Side-chain swaps in an antibody against a bacterial phosphatase domain

The target is a bacterial tyrosine specific protein phosphatases domain-containing protein: MIRIPDTRLHVGGKVDAELRHDDAWAVVNTAKTVHCEIMGWGNRPPSDHPKYVELEDGQLLSFNWVDGAAYLFDFQDRGVERFTRALDFIDRWYPTKDILINCDQGQSRSPTVALLYLAKRLGTLPDTSFAHARESFQVIYPPYAPKGIADFVSTSWNEIR

The starting antibody Fv, with VH and VL each numbered sequentially: VH: QVQLVQSGAEVKKPGASVKVSCKASGYNFIDLNLNWVRQATGQGLEWMGGMIIEAGWTGYAQKFQGRVTMTTNTAISTAYMELSSLRSEDTAVYYCVRLRLSIGGRGNLIFLDPWGQGTLVTVSS VL: QSVLTQPPSASGTPGQRVTISCSGSSSNIGRSGVSWYQQLPGTAPKLLIYSNNRRASGVPDRFSGSKSGTSASLAIGGLQSEDEADYYCAAVDFSGTPTWVFGGGTRLTVL

Predicted starting complex, target first:
């Protein structure tokens, strides 16, 4: 787990989320494997379930994102809405809780949400483009290695607020 | 208040190594992003490398790649910079410094604050 | 040679306004926030300005910073004898692996 300097924002993997269950933490899960574990689903999650893609329960927000091609982050044309929901959830808890954003390994999905929050809400990173924000983010989060999530966020940069 | 307190001055011969310590207080050590910057006598500032303590990540300036190693002892909130194969041109004051982010700015808001008091390393034969 | 270019010296008399320039490139000042550091004789650098124009805590408002394109400037108004120091600009260079780069420093003399 890495704490983003001068913030309450932390980025990590699955193991970090497993250790942060108490009231002091608000958690954004960005990994399908963890989402399925939360829901109690095995290898065949029910794709028609109302919480198939996302769940919010108190201080937990969970997405079923797969670290693959860009279109996977835009299921039902609601990608921008879901990223915006993640930022709004972080805003709600940021004043009083420590925030963990996790995926499986903390290298692609979860750090991209952190990058968005820093650029769009805290104003610490450039809001001119994903490419500009990523340059600065790479200095503070060297493990950053995004896949298709970067393509989606880059093309949707001005629509995510 | 965050404080960075460094080890005392060192005198070394060419070919030796030096290990400078930087003890942090008033702050959770594992949350620090620490950097090392040196200043040769009568010259400007030169970045040597940086560390993210919790993740164990280090990045070194190309000039020092292969001669510099940055490590930590988290039990005593202390970071170390070791420079090997010392030359006379390595005579400098060595600083540890914290990387910060500014809130509410207009983009790329990374800066260095606070600085340790500095450690003079003299390399002479 | 320093990556960022500063005049090696500057001077002024008490009460005057002095400006120190810092010239870089599109790979550093053009893409990075600029910070300014004051170094009094025998001491560590102290942060004055970050994010181009923001004063650090406890820095008098007679210190101000600005940035335009690939150049930055530190202005000191109402010059005082205690302002006699070395001044450095800094930025991150993004032409390769991100690297901190500094100006060569400006020695300010108060006459």
């Amino acid at each position: 787990m890495i704490r983003i300097p001068d913030t309450r924002l932390h980025v990590g993997g699955k193991v970090d989320a497993e250790l942060r269950h108490d009231d002091a933490w608000a958690v954004v899960n960005t990994a399908k494997t963890v989402h399925c574990e939360i829901m109690g689903w095995g290898n065949r999650p029910p794709s028609d379930h109302p919480k198939y893609v996302e769940l919010e329960d108190g201080q937990l927000l969970s997405f079923n994102w797969v670290d693959g091609a860009a279109y996977l982050f835009d299921f039902q044309d609601r990608g921008v809405e879901r990223f915006t929901r993640a930022l709004d959830f972080i805003d709600r808890w940021y004043p009083t809780k420590d925030i963990l954003i996790n995926c499986d390994q903390g290298q692609s999905r979860s750090p991209t949400v952190a990058l968005l929050y820093l650029a769009k809400r805290l104003g610490t990173l450039p809001d001119t483009s994903f490419a500009h924000a990523r340059e600065s983010f790479q200095v503070i989060y060297p493990p950053y290695a995004p896949k298709g999530i970067a393509d989606f966020v880059s093309t949707s940069w001005n629509e995510i607020r | 208040q965050v404080q960075l307190v460094q080890s005392g001055a060192e005198v070394k011969k060419p070919g030796a190594s030096v290990k400078v310590s930087c003890k942090a207080s008033g702050y959770n050590f594992i949350d620090l992003n620490l950097n090392w910057v040196r200043q040769a006598t009568g010259q400007g500032l030169e970045w040597m490398g940086g560390m993210i303590i919790e993740a164990g990540w280090t990045g070194y300036a190309q000039k020092f790649q292969g001669r510099v190693t940055m490590t930590t002892n988290t039990a005593i909130s202390t970071a170390y910079m070791e420079l090997s194969s010392l030359r006379s041109e390595d005579t400098a004051v060595y600083y540890c410094v914290r990387l910060r982010l500014s809130i509410g700015g207009r983009g790329n808001l990374i800066f260095l604050d606070p600085w340790g008091q500095g450690t003079l390393v003299t390399v002479s034969s | 040679q320093s990556v960022l270019t500063q005049p090696p010296s500057a001077s002024g008399t008490p009460g005057q306004r002095v400006t120190i320039s810092c010239s870089g490139s599109s790979s550093n000042i053009g893409r990075s926030g600029v910070s300014w550091y004051q170094q009094l004789p025998g001491t560590a650098p102290k942060l004055l300005i970050y994010s181009n124009n923001r004063r650090a805590s406890g820095v008098p408002d007679r210190f101000s910073g600005s940035k335009s394109g690939t150049s930055a400037s530190l202005a000191i108004g109402g010059l005082q004898s205690e302002d006699e120091a070395d001044y450095y600009c800094a930025a991150v260079d993004f032409s390769g692996t991100p690297t901190w780069v500094f100006g060569g420093g400006t020695r300010l003399t108060v006459l």

Every structure and effect described here comes from a prediction, and none has been measured.

Problem: The starting antibody is the first template, meaning the best design so far. What does VL Arg31Tyr, in CDR-L1, do to it?

Solution: The design ranks lower. Arginine forms a salt bridge with target Glu135. Tyrosine lies against target His132 and Glu135 and hydrogen-bonds to both, but this apparently cannot replace the charge pairing.

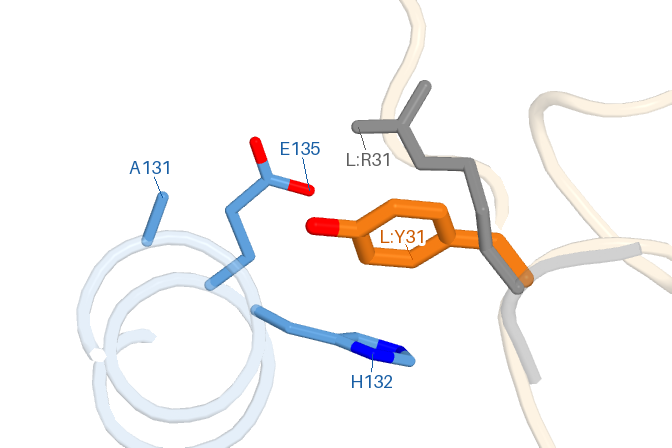
VL Arg31Tyr near target His132 and Glu135, with the old side chain gray, the new one orange and target residues blue. Dashes in these pictures mark polar contacts in a single prediction; the text goes by what most predictions agree on, which may be fewer bonds.

Problem: What happens with VH Gly107Met/VL Phe94Tyr, in CDR-H3 and CDR-L3?

Solution: Computed binding goes down sharply, and the antibody can no longer be placed reliably. In the template, VH Gly107 skims target residues 123 to 126, and VL Phe94 rests on target Glu135 and Val139. This design cannot separate the two swaps.

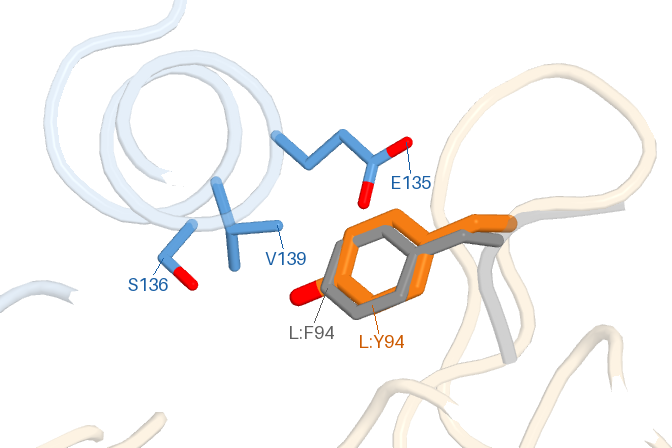
VL Phe94Tyr beside target Glu135, Ser136 and Val139.

Problem: How does VH Arg100Val/Gly105Arg, both in CDR-H3, fare?

Solution: It ranks far lower, with no dependable binding mode. Valine cannot keep the salt bridge from VH Arg100 to target Asp6, while a long, charged side chain replaces a glycine near target Gly123. Either could be responsible.

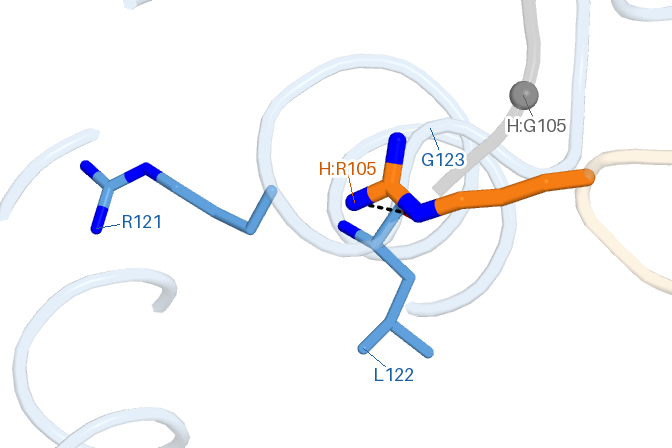
VH Gly105Arg near target Arg121, Leu122 and Gly123.

Problem: What about VH Leu99Gln in CDR-H3?

Solution: It underperforms badly in silico, leaving the complex uncertain. Leucine only grazes target Pro5, Asp6, Val139 and Ile140, so direct contacts explain little. It may support the loop's shape in a way polar glutamine cannot.

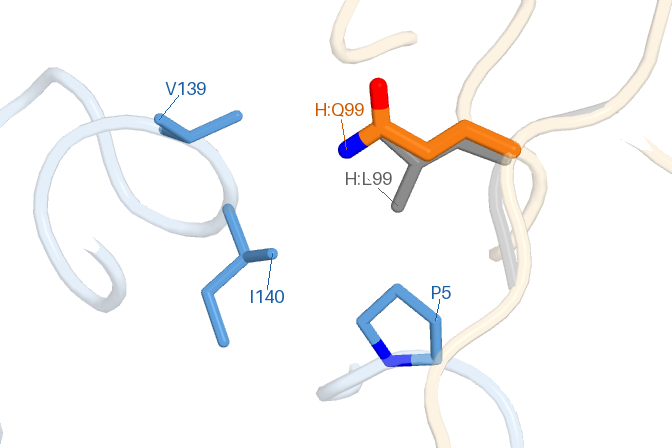
VH Leu99Gln laid onto the template's pose, near target Pro5, Val139 and Ile140.

Problem: What does VH Leu101Trp do in the same loop?

Solution: Computed binding drops steeply, and no trustworthy pose emerges. Leucine sits against target Pro5 and Ile140, with a backbone hydrogen bond to target Asp6. Tryptophan is also hydrophobic, but probably too large for this space.

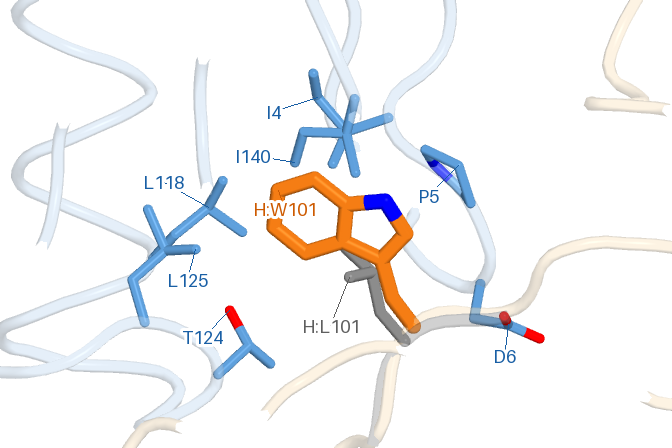
VH Leu101Trp laid onto the template's pose, among target Pro5, Asp6, Thr124 and Ile140.

Problem: How does VH Tyr27Arg in CDR-H1 compare?

Solution: It ranks about level, so the template stays. Tyrosine has only a glancing contact with target Asp6. Arginine brings a like charge near target Arg3, and VH Arg100 stops packing against Asp6, at no evident cost.

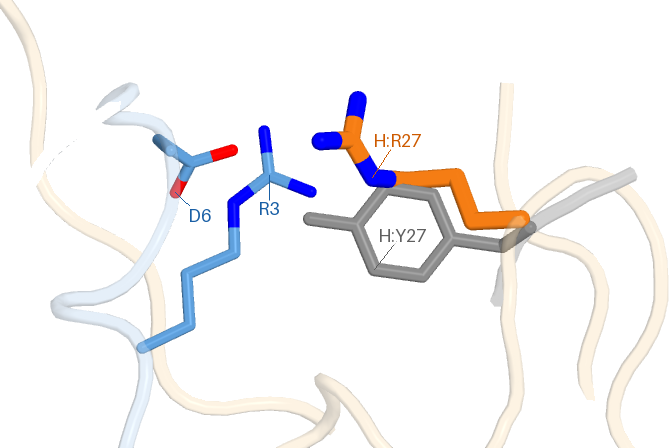
VH Tyr27Arg near target Arg3 and Asp6.

Problem: What does VL Phe94Tyr do alone?

Solution: It ranks lower. Both rings lie against target Glu135 and Val139, so the contacts do not explain the loss; the hydroxyl may be awkward to accommodate. The earlier double swap fell further, suggesting that VH Gly107Met added harm.

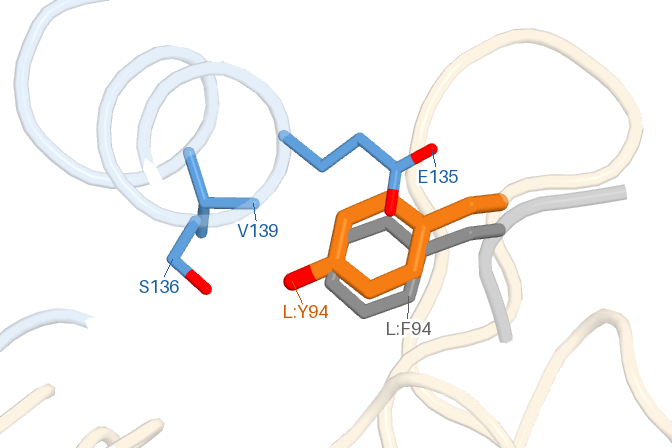
VL Phe94Tyr against target Glu135, Ser136 and Val139.

Problem: What follows from VH Leu99Tyr?

Solution: The design ranks far lower, and its placement is unreliable. Leucine's light contacts with target Pro5, Val139 and Ile140 have now given way to both an amide and a large ring. The position probably needs leucine's shape as well as its nonpolar character.

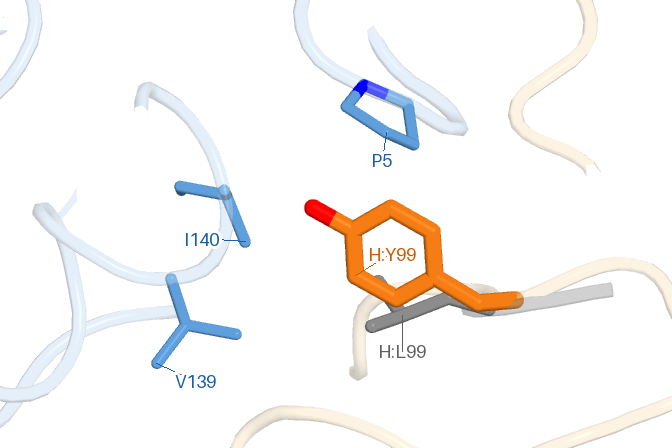
VH Leu99Tyr near target Pro5, Val139 and Ile140.

Problem: How does VH Asn108Lys in CDR-H3 turn out?

Solution: Computed binding goes down heavily, without a convincing complex. Asparagine hydrogen-bonds to Ser136 on a target helix. Lysine's length or positive charge may fit poorly there.

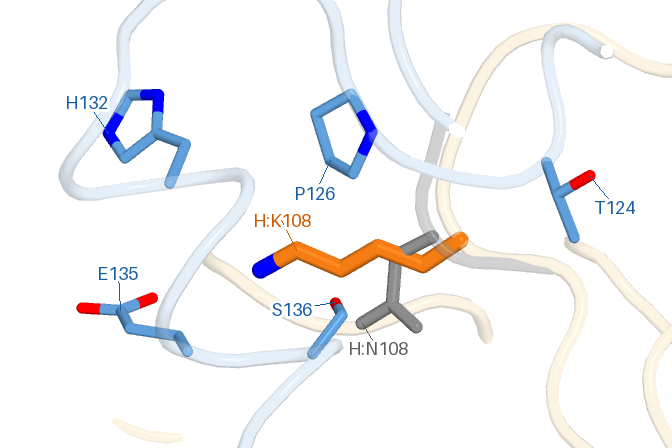
VH Asn108Lys near target Pro126, Glu135 and Ser136.

Problem: What is the effect of VH Asn33Tyr in CDR-H1?

Solution: It outperforms the template in silico and takes its place. Asparagine hardly reaches target Pro5, Val139 and Ile140. Tyrosine presses against target Ile2, Pro5 and Ile140 and hydrogen-bonds to the Ile140 backbone. The ring likely fills an underused hydrophobic patch, with its hydroxyl finding a polar partner.

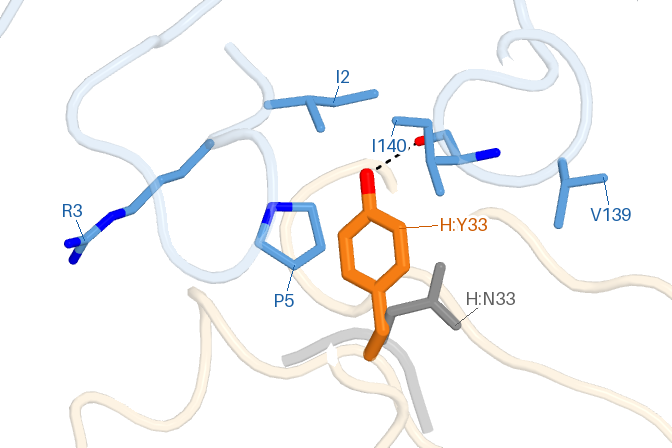
VH Asn33Tyr among target Ile2, Pro5 and Ile140.

Problem: What does VH Asp31Glu/Arg100Ser, in CDR-H1 and CDR-H3, add to this template?

Solution: Computed binding goes up, and both swaps carry forward. Glutamate keeps aspartate's packing and salt bridge with target Arg3, while serine gives up arginine's bridge to target Asp6. Relative to the template, VH Gly107 and Leu109 gain backbone hydrogen bonds with target Leu125 and Thr124, respectively, and VH Ile110 gains contact with target Ser136. CDR-H3 may be settling better, though neither swap can be credited alone.

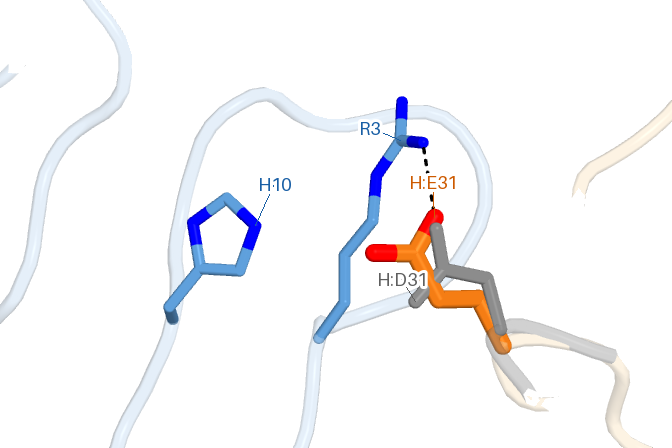
VH Asp31Glu near target Arg3 and His10.

Problem: How does VH Leu109Asn in CDR-H3 fare?

Solution: The ranking hardly moves, and leucine stays. Asparagine keeps the packing and backbone bond with target Thr124 and adds a hydrogen bond to the target Gly123 backbone. VH Gly107 loses its bonds to target Gly123 and Leu125, perhaps cancelling the gain.

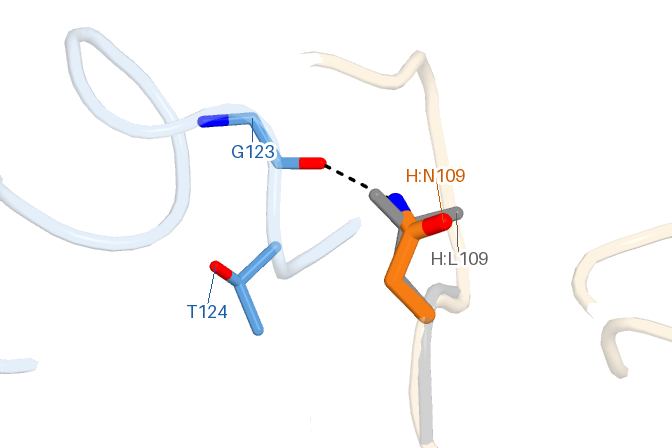
VH Leu109Asn beside target Gly123 and Thr124.

Problem: What about VH Asn108Asp?

Solution: Computed binding holds steady, and the swap is not kept. Both residues touch target Pro126 and hydrogen-bond to target Ser136. Given the lysine result, a short polar side chain seems to suit this spot, whether neutral or negative.

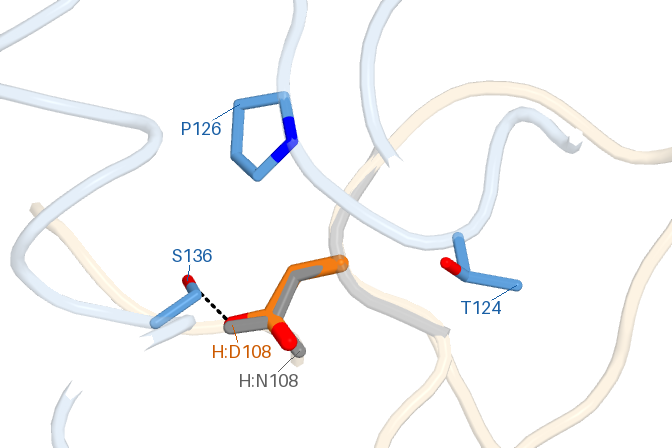
VH Asn108Asp near target Pro126 and Ser136.

Problem: What happens with VH Leu109Gly?

Solution: It ranks higher and becomes the template. Side-chain packing against target Thr124 disappears, but the backbone bond survives. VH Glu54 gains contact with target Ile2, and VL Arg31 with target Glu135. Meanwhile VH Gly107 loses its bond to target Leu125, and VH Asn108 lets go of target Pro126 and Ser136. This mixed exchange does not clearly explain the gain, but glycine may allow a seating that leucine and asparagine hinder.

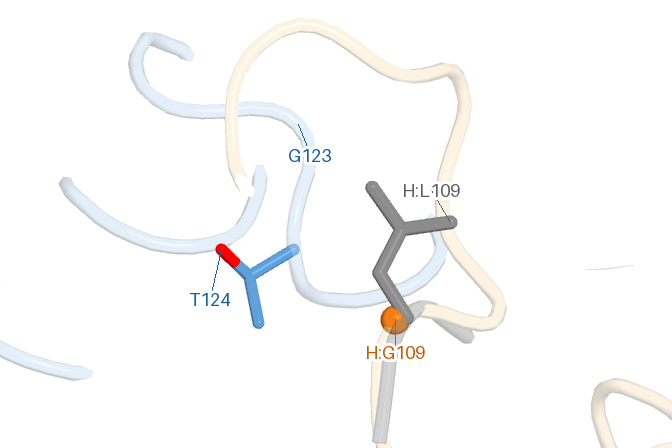
VH Leu109Gly beside target Gly123 and Thr124.

Problem: What does VH Gly104Ala/Gly105Ser do in CDR-H3?

Solution: It performs about the same in silico, so both glycines stay. Alanine preserves the backbone bond to target Leu122, while VH Ser105 and Arg106 form new hydrogen bonds with target Gly123. Extra bonds need not help, perhaps because they merely replace bonds to water.

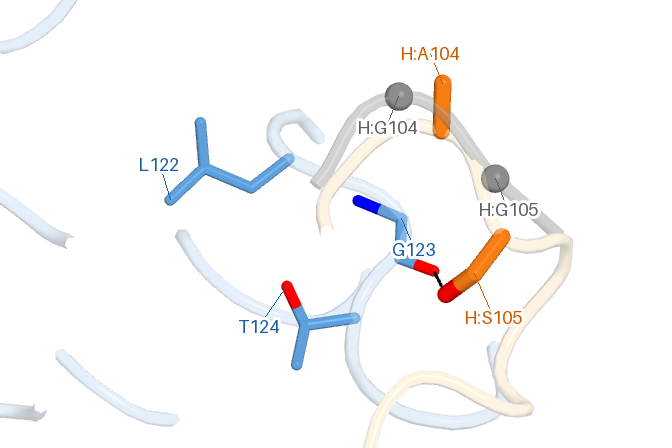
VH Gly104Ala/Gly105Ser along target Leu122, Gly123 and Thr124.

Problem: How does VH Tyr27His compare?

Solution: It ranks about even and is set aside. Tyrosine brushes target Arg3, Pro5 and Asp6, and histidine brushes only Arg3. Together with the arginine result, this suggests a peripheral position.

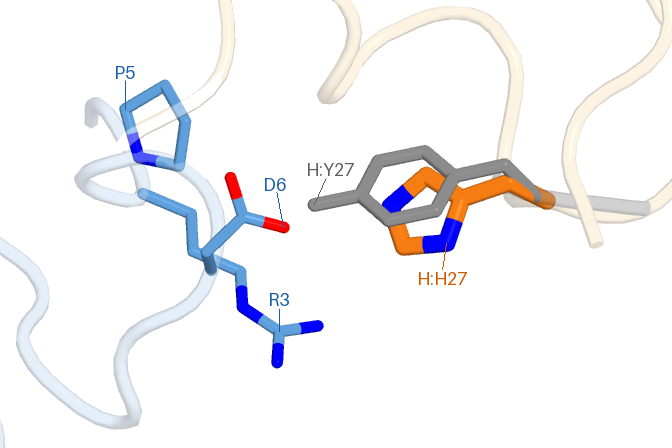
VH Tyr27His near target Arg3, Pro5 and Asp6.

Problem: What comes of VH Ile103Met in CDR-H3?

Solution: Computed binding is essentially unchanged, and the template stands. Both side chains lie against target Leu122, and methionine also reaches target Thr7. Either hydrophobic shape appears adequate.

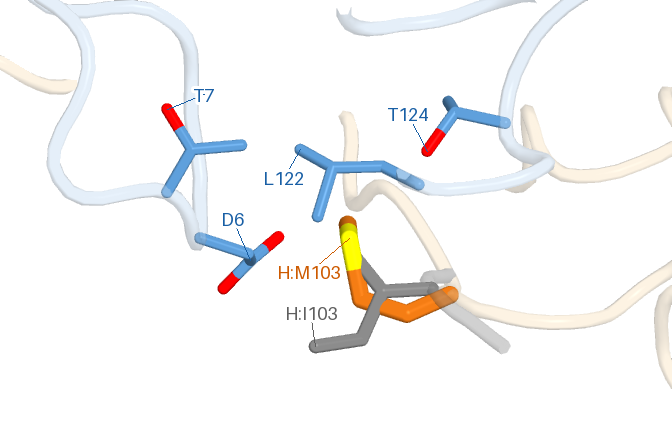
VH Ile103Met near target Thr7 and Leu122.

The best design carries VH Asp31Glu/Asn33Tyr/Arg100Ser/Leu109Gly and ranks far higher than the start, with a confidently predicted interface: VH: QVQLVQSGAEVKKPGASVKVSCKASGYNFIELYLNWVRQATGQGLEWMGGMIIEAGWTGYAQKFQGRVTMTTNTAISTAYMELSSLRSEDTAVYYCVRLSLSIGGRGNGIFLDPWGQGTLVTVSS VL: QSVLTQPPSASGTPGQRVTISCSGSSSNIGRSGVSWYQQLPGTAPKLLIYSNNRRASGVPDRFSGSKSGTSASLAIGGLQSEDEADYYCAAVDFSGTPTWVFGGGTRLTVL

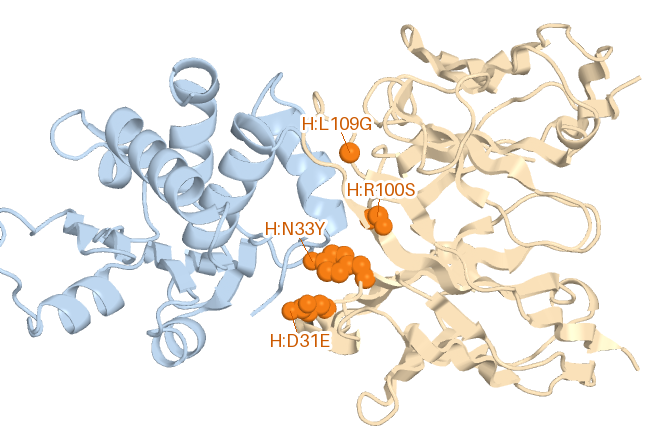
The final complex, with the target pale blue, the antibody pale orange and the changed side chains as orange spheres.

The predictions favor covering the target's hydrophobic Ile2, Pro5, Val139 and Ile140 with well-fitted side chains: tyrosine at VH 33, leucine at VH 101, isoleucine at VH 110 and phenylalanine at VL 94. Salt bridges flank this patch, from VH Glu31 to target Arg3, VH Arg98 to target Asp6, and VL Arg31 to target Glu135. The second bridge to Asp6, from VH 100, is dispensable when serine there accompanies VH Glu31.

Along target Leu122 to Thr124, the models favor backbone hydrogen bonds from CDR-H3, with glycines at VH 104, 107 and 109. VH 108 takes a short polar residue, VH 103 takes isoleucine or methionine, and VH 27 is tolerant. They disfavor glutamine or tyrosine at VH 99, tryptophan at VH 101, lysine at VH 108, and tyrosine at VL 31 or 94. Long side chains at VH 105 and 107 also deserve caution, although they were tried only alongside other swaps.